Q: A loop proline on the target, a stress-response A/B barrel domain-containing protein, lies against aromatic and aliphatic side chains of a designed nanobody. How should I read mutations around this site?

Target: MIRHILLIKFKDSSPASEINKLKGLFESMPEKVEGVQSVEWGINDSPEGKNKDYTHSVLMTFKDEVGRQNYLPHVEHDALKEVFRPLLEDIVVFDYTF

Starting nanobody: DVQLVESGGGLVQPGGSLRLSCAASGFTSSIDSMSWFRQAPGKEREFIGAIPWRSGTTYYADSEKGRFTISRDNSKNTLYLQMNSLRPEDTAVYYCAAVGDDEDDGGFTKVYWGQGTLVTVSS

Predicted complex (target, then binder):
């Protein structure tokens, strides 16, 4: 399995409604894209204050490398990026196989 | 301008072989991965396999039971697909794709597609 982790810093100007739209798009990926096994959307609630203004996370799991390679060029991923791109201030992407 | 140019398609008899090429040019940053897809008329594009460019490890769709072999020439940014034991059901337009960073878009990944090469396997 492959874990695909996003830590997201949104622009201060990003509308909450658009962030919710993005959440829905992420959560729909397991149904729309073969090889995407699960998606979890998270909001930072760590009391340590070490999130460096990254406020949101996405934890996506691919079945295998075939699933990840199918997702990358997928039309649903392209549509998600169109919603995501104008909201994004910065992102950390961290993948690992387990 | 990024371009992917597929070549090597054509008409082949069942049981025959073809070797497809995809030449990538115009990238200003490194290629993250390249892949092969195919599309029969009226069907969605079907994943065949991919090669992450840094590792060079090849990955295949489960349906491709070892008849197809993906390889590359890293020095020429060229992807190959060796297809053996071809069947009429392999008739499709074969596309290559490349994933790379879009320097104009802050490093977001972008997918580039070739125009395709037709493979016809006649019975």
């Amino acid at each position: 399995m492959i874990r695909h982790i996003l830590l997201i810093k949104f622009k201060d100007s990003s509308p909450a409604s658009e962030i919710n739209k993005l959440k829905g798009l992420f959560e729909s990926m397991p149904e729309k894209v073969e090889g995407v096994q699960s998606v979890e959307w998270g909001i930072n609630d760590s009391p340590e204050g070490k999130n460096k203004d990254y406020t949101h996370s996405v934890l996506m799991t691919f079945k295998d490398e075939v699933g990840r390679q199918n997702y990358l060029p997928h039309v649903e991923h392209d549509a998600l990026k169109e919603v995501f791109r104008p909201l994004l201030e910065d992102i950390v992407v961290f993948d690992y196989t387990f | 301008d990024v371009q992917l140019v597929e070549s090597g398609g054509g008409l082949v008899q069942p049981g025959g072989s073809l070797r497809l090429s995809c030449a990538a040019s115009g990238f200003t940053s490194s290629i993250d991965s390249m892949s092969w897809f195919r599309q029969a008329p009226g069907k969605e594009r079907e994943f065949i396999g991919a090669i992450p460019w840094r590792s060079g490890t090849t990955y295949y769709a489960d349906s491709e039971k070892g008849r197809f072999t993906i390889s590359r020439d890293n020095s020429k940014n060229t992807l190959y697909l060796q297809m053996n034991s071809l069947r009429p059901e392999d008739t499709a337009v074969y596309y290559c794709a490349a994933v790379g960073d879009d320097e104009d878009d802050g490093g977001f990944t972008k997918v580039y597609w070739g125009q395709g090469t037709l493979v016809t396997v006649s019975s």

A: As predictions, since every structure and binding outcome here is computed rather than measured. Mutations are always in the binder, and numbering runs sequentially along each chain, with no antibody scheme. The baseline is the best design so far.

Q: V99 in CDR3 only grazes target L72. Is V99L likely to hurt the interaction?

A: No, it is predicted to help, and it becomes the baseline. Leucine rests against L72, probably because its longer side chain closes a hydrophobic gap.

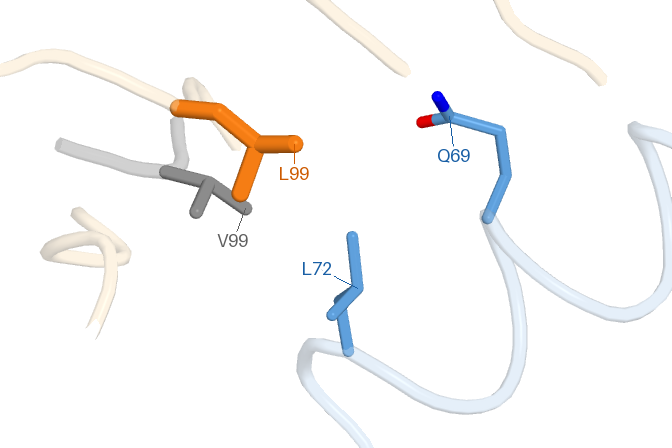
V99L is shown with the old side chain gray, the new one orange, and target Q69 and L72 blue. Dashes in these pictures mark polar contacts in a single prediction; the text counts only contacts that most of the models share.

Q: V111 in CDR3 sits against that proline, target P73. How would V111I change the interaction?

A: It would weaken it greatly, by prediction. No reliable bound arrangement emerges, so crowding by the extra carbon is only a guess.

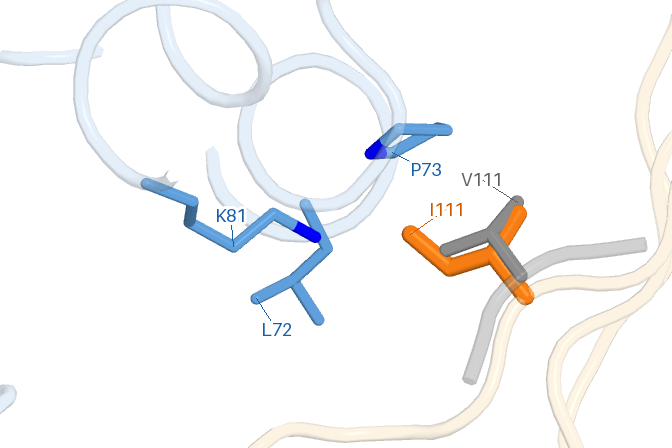
V111I appears with target L72, P73 and K81.

Q: G100 in CDR3 has no lasting contact with the target. Does G100S outperform the baseline?

A: No, they are predicted to perform alike, so glycine stays. Serine doesn't engage the target either. A salt bridge from binder D62 to target K63 disappears, apparently at little cost.

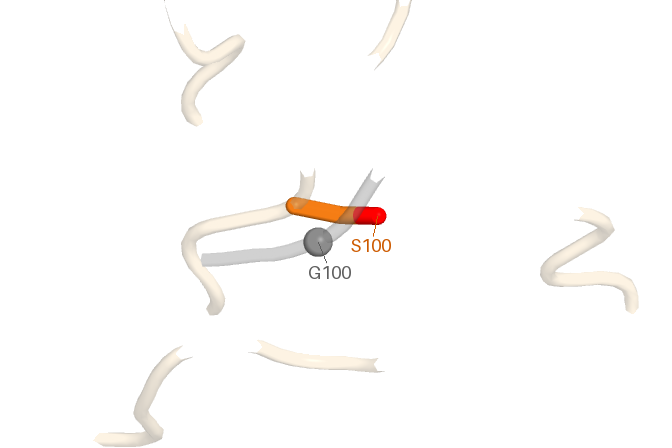
G100S is shown with no target residue close enough to draw.

Q: G106 in CDR3 just brushes target R85 and L88. Is G106L likely to hurt?

A: No, it improves predicted binding and is kept. Leucine lies against target K81, R85 and L88, plausibly exploiting the hydrocarbon stems of the charged residues. Binder D104 gains a salt bridge to target K81, binder Y59 meets target V66, and binder F108 trades target L88 for I91.

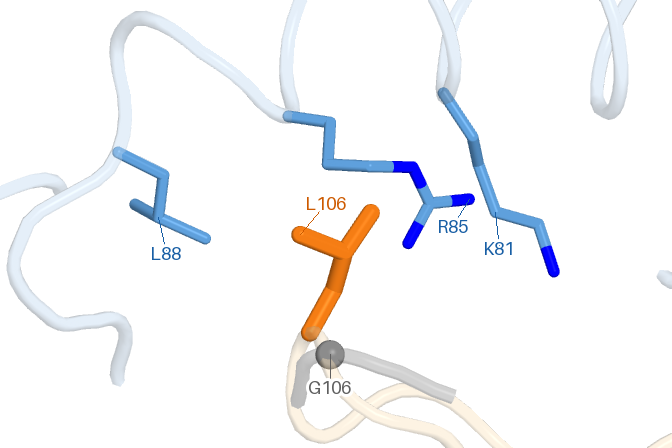
G106L appears with target K81, R85 and L88.

Q: P52 in CDR2 skims target E65 and Q69. What would P52K do?

A: It would strengthen the modelled interaction, and it joins the baseline. The contacts don't explain why: lysine sits near target R68, another positive charge, and binder Y59 loses target V66.

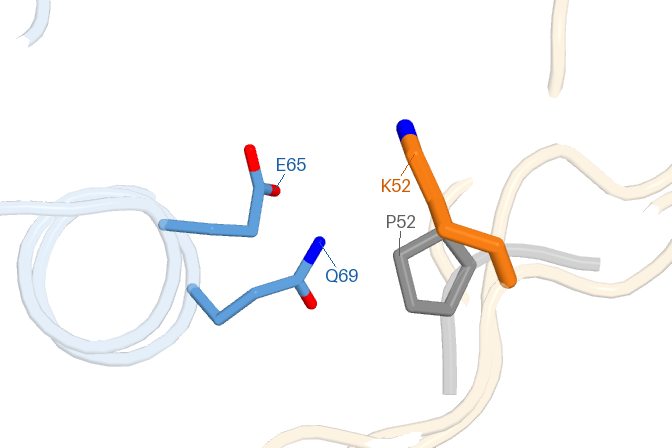
P52K appears with target E65 and Q69.

Q: A50 in CDR2 rests on target Q69. Does A50D beat the baseline?

A: No, it is predicted to do far worse. Aspartate still touches Q69, and binder K52 now meets target E65. But the new carboxylate also lies near E65, so repulsion is a likely cause.

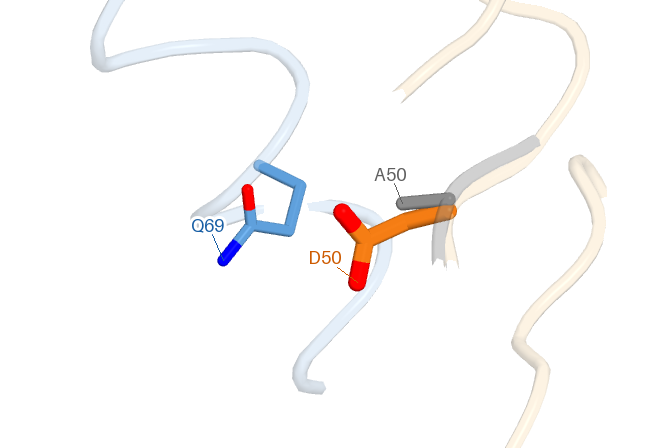
A50D is drawn beside target Q69.

Q: Back at V111, against target P73, is V111M likely to hurt?

A: Yes, the predicted loss is large. Methionine keeps the proline contact, but binder S33 loses its hydrogen bond to target Q69. The longer chain may nudge the surfaces out of register.

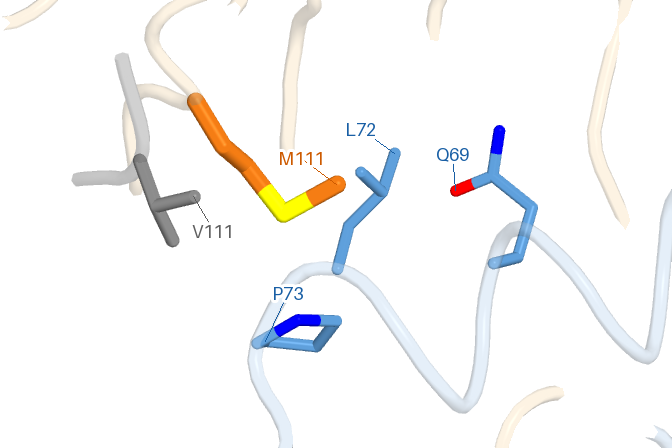
V111M appears with target Q69, L72 and P73.

Q: D105 in CDR3 forms a salt bridge with target R85. How would D105T change things?

A: It would weaken predicted binding. Neutral threonine finds no stable partner, binder D104 and L106 lose target K81, and binder F108 loses target V93. The bridge may help position the whole loop.

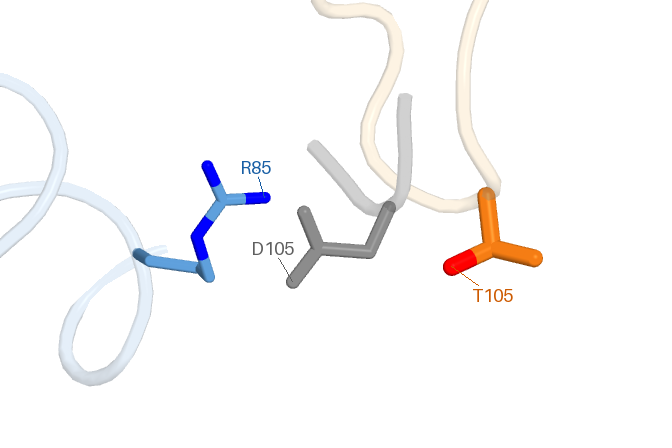
D105T is drawn beside target R85.

Q: L99 leans on target L72. Does L99I outperform the baseline?

A: No, it falls far behind in the predictions. Isoleucine still reaches L72, but binder F108 loses target I91. The isomers are the same size, so branching next to the backbone may be the trouble.

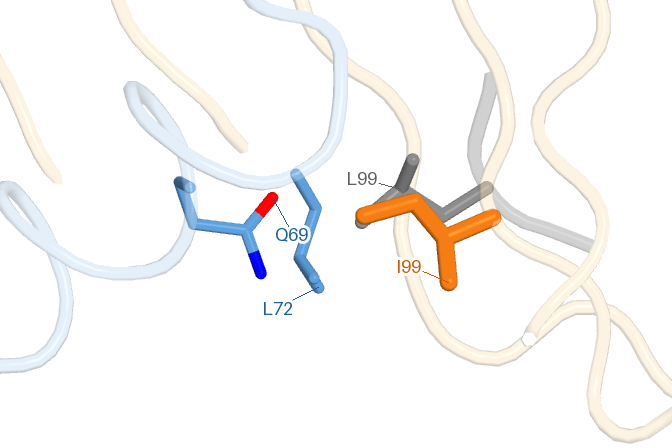
L99I appears with target Q69 and L72.

Q: Would V111F, replacing the valine on target P73 with an aromatic residue, hurt?

A: Yes, severely, according to the prediction. Phenylalanine touches both target L72 and P73, while framework residue F47 of the binder loses target N70. The ring's bulk probably disturbs the surrounding fit.

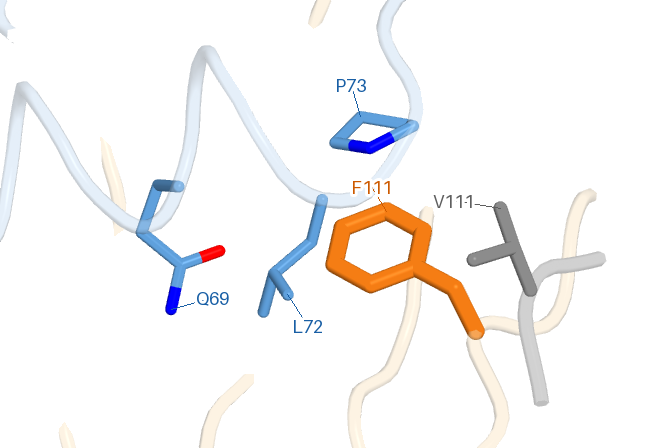
V111F appears with target Q69, L72 and P73.

Q: Y59 in CDR2 lies against target E65. How would Y59K change the interaction?

A: It would sharply weaken it in the model. Despite their opposite charges, lysine forms no salt bridge with E65 and settles on target V66. Tyrosine's broad ring may matter more than charge here.

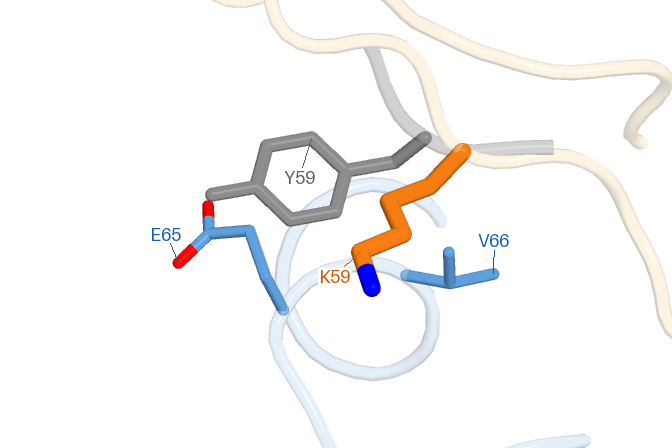
Y59K is drawn with target E65 and V66.

Q: Does L99Y, changing the leucine on target L72, do better than the baseline?

A: No, it is predicted to do much worse. The complex has no dependable arrangement to inspect, though tyrosine may simply be too large.

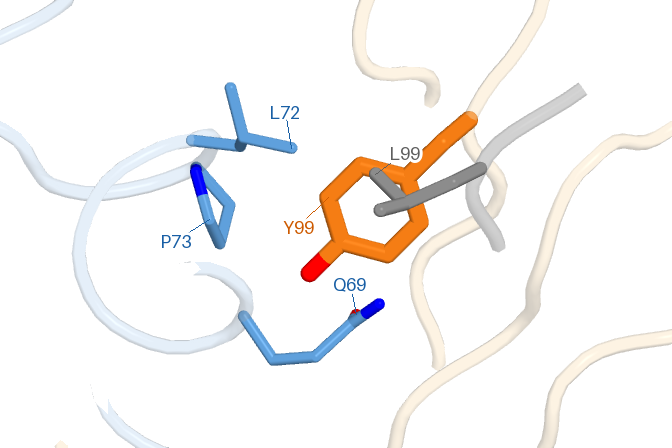
L99Y appears with target Q69, L72 and P73.

Q: L106 covers target K81, R85 and L88. Is L106D likely to hurt?

A: No, predicted binding stays about the same, and leucine remains. Aspartate lies along target R85 and forms a salt bridge with it. Binder D105 loses its own bridge there, D104 switches from target K81 to R85, and binder F108 exchanges target I91 for R85 and L88. Gains and losses seem to cancel.

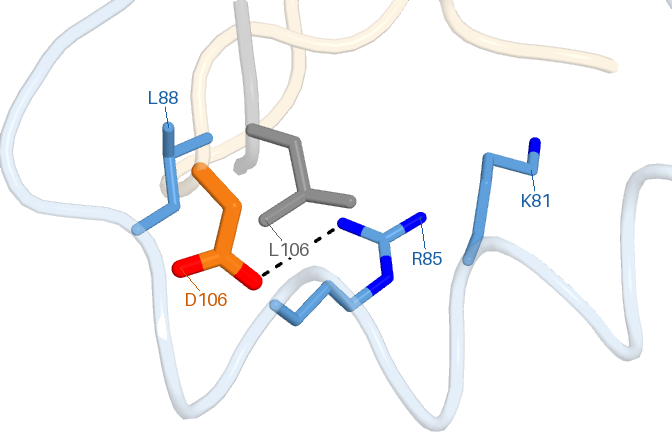
L106D appears with target K81, R85 and L88.

Q: S33 in CDR1 hydrogen-bonds to target Q69. What would S33I do?

A: It would greatly weaken the computed interaction. Isoleucine touches Q69 but has no hydroxyl, which likely leaves the glutamine's amide short of a partner.

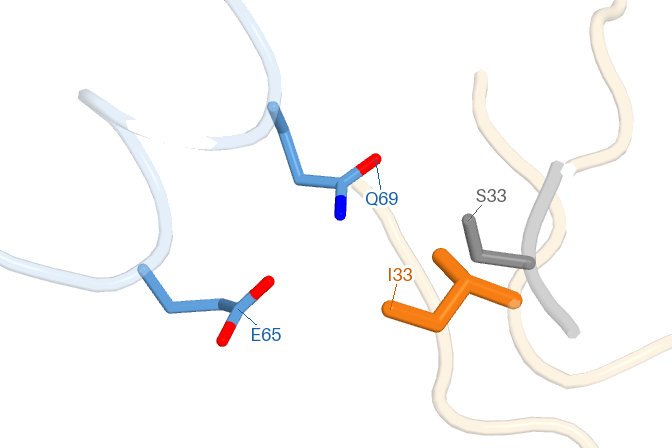
S33I is drawn with target E65 and Q69.

Q: L106G reverts the leucine on target K81, R85 and L88. Does it outperform the baseline?

A: No, it is predicted to underperform. Glycine only grazes L88, and binder D104 loses its bridge to target K81. Binder F108 shifts from target I91 and V93 to R85 and L88. A side chain that engages R85, as leucine and aspartate both do, seems useful.

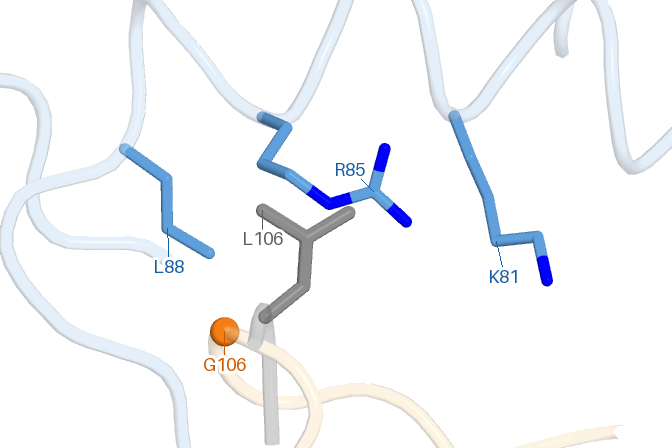
L106G appears with target K81, R85 and L88.

Q: D104 in CDR3 makes that bridge to target K81. Is D104Q likely to hurt?

A: Yes, binding is expected to weaken. Glutamine holds no steady contact, binder L106 loses target K81 and R85, and binder F108 loses target V93. The negative charge probably helps tether the loop.

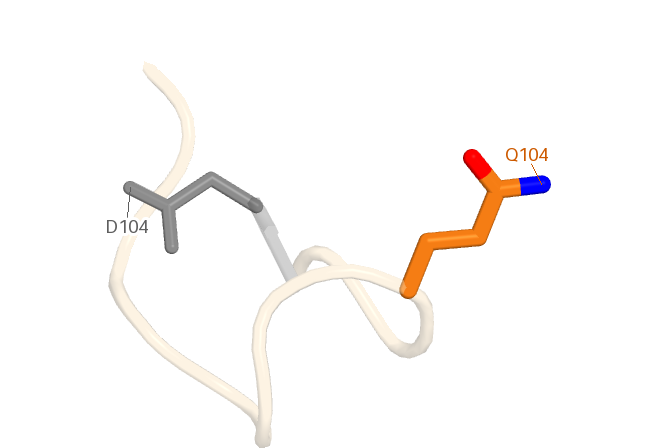
D104Q is shown with the old binder laid onto the new pose and no target residue close enough to draw.

Q: How would Y59E, replacing the tyrosine on target E65, change the interaction?

A: It would cause a large predicted loss. Glutamate still touches E65, while binder F47 loses target N70. Like charges may contribute, but lysine's similar result points to the missing ring.

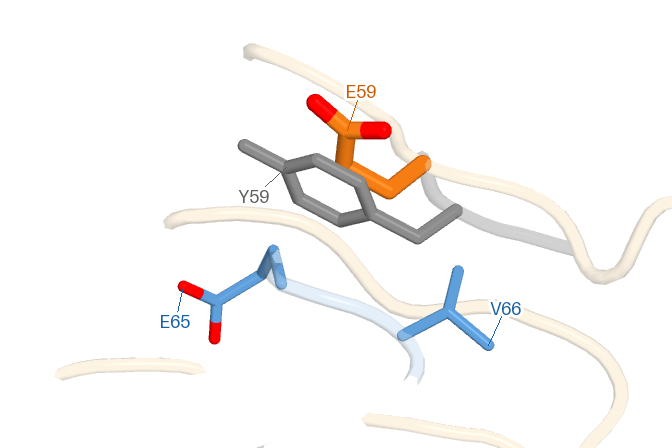
Y59E is drawn with target E65 and V66.

Q: L99V returns the leucine on target L72 to valine. Does this variant beat the baseline?

A: No, it is predicted to be far worse. Valine still meets L72, but CDR3 rearranges: D104 and L106 leave target K81, D104 replaces D105 on target R85, and binder F108 gains target R85 and L88. Like isoleucine, valine branches early, which may seat the loop differently.

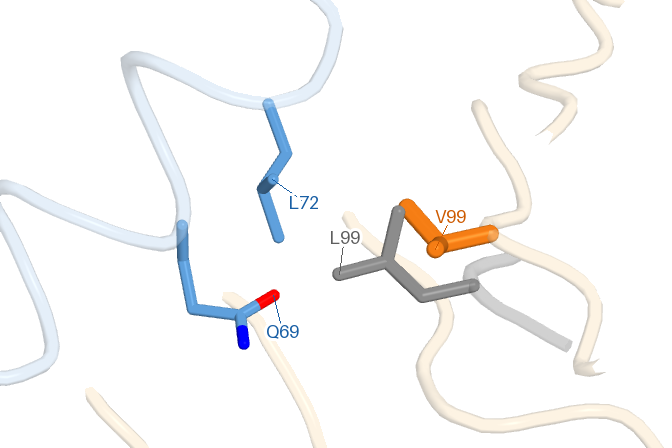
L99V appears with target Q69 and L72.

Q: F108 in CDR3 nestles among target K81, F84, I91 and V93. Is F108N likely to hurt?

A: Yes, predicted binding drops steeply. Asparagine merely brushes target H77 and K81, and is probably too small and polar for this largely hydrophobic patch.

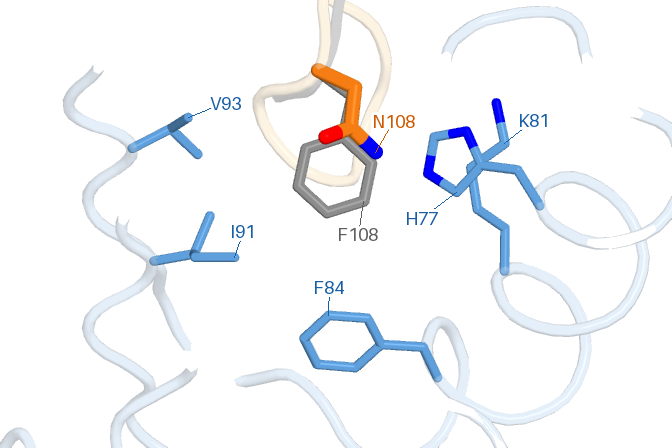
F108N appears with target H77, K81, F84, I91 and V93.

Q: Which design comes out best?

A: P52K/V99L/G106L, which is predicted to bind far better than the start, with moderate confidence in its modelled interface.

Its sequence: DVQLVESGGGLVQPGGSLRLSCAASGFTSSIDSMSWFRQAPGKEREFIGAIKWRSGTTYYADSEKGRFTISRDNSKNTLYLQMNSLRPEDTAVYYCAALGDDEDDLGFTKVYWGQGTLVTVSS

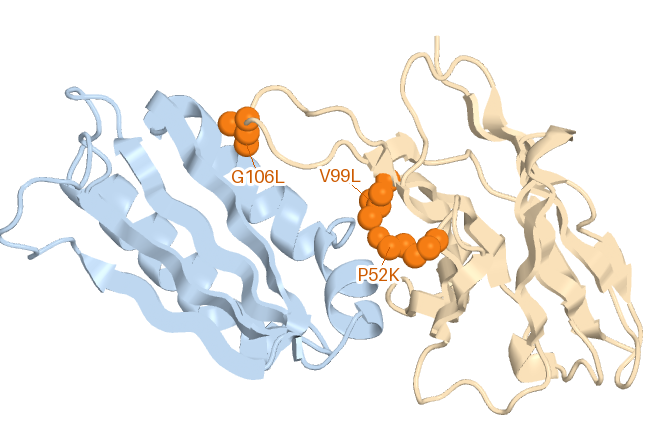
The whole complex shows the target pale blue, the binder pale orange, and the side chains of P52K/V99L/G106L as orange spheres.

Q: So what does this target want from a binder?

A: Around target L72 and P73, the predictions favor an exact hydrophobic fit: leucine at binder position 99 and valine at 111, with framework F37 and W113 also on the proline. Avoid early branching or a large ring at 99, and anything bigger at 111, even if it adds contacts.

Near target E65 and Q69, they favor a hydrogen-bonding serine at binder position 33, alanine over aspartate at 50, and tyrosine over either charge at 59. Lysine beats proline at 52, for unclear reasons.

Facing target K81 and R85, they favor aspartates at binder positions 104 and 105 over the neutral replacements tried, and leucine or aspartate over glycine at 106. At 108, they favor keeping phenylalanine against target F84, I91 and V93, and avoiding a small polar side chain.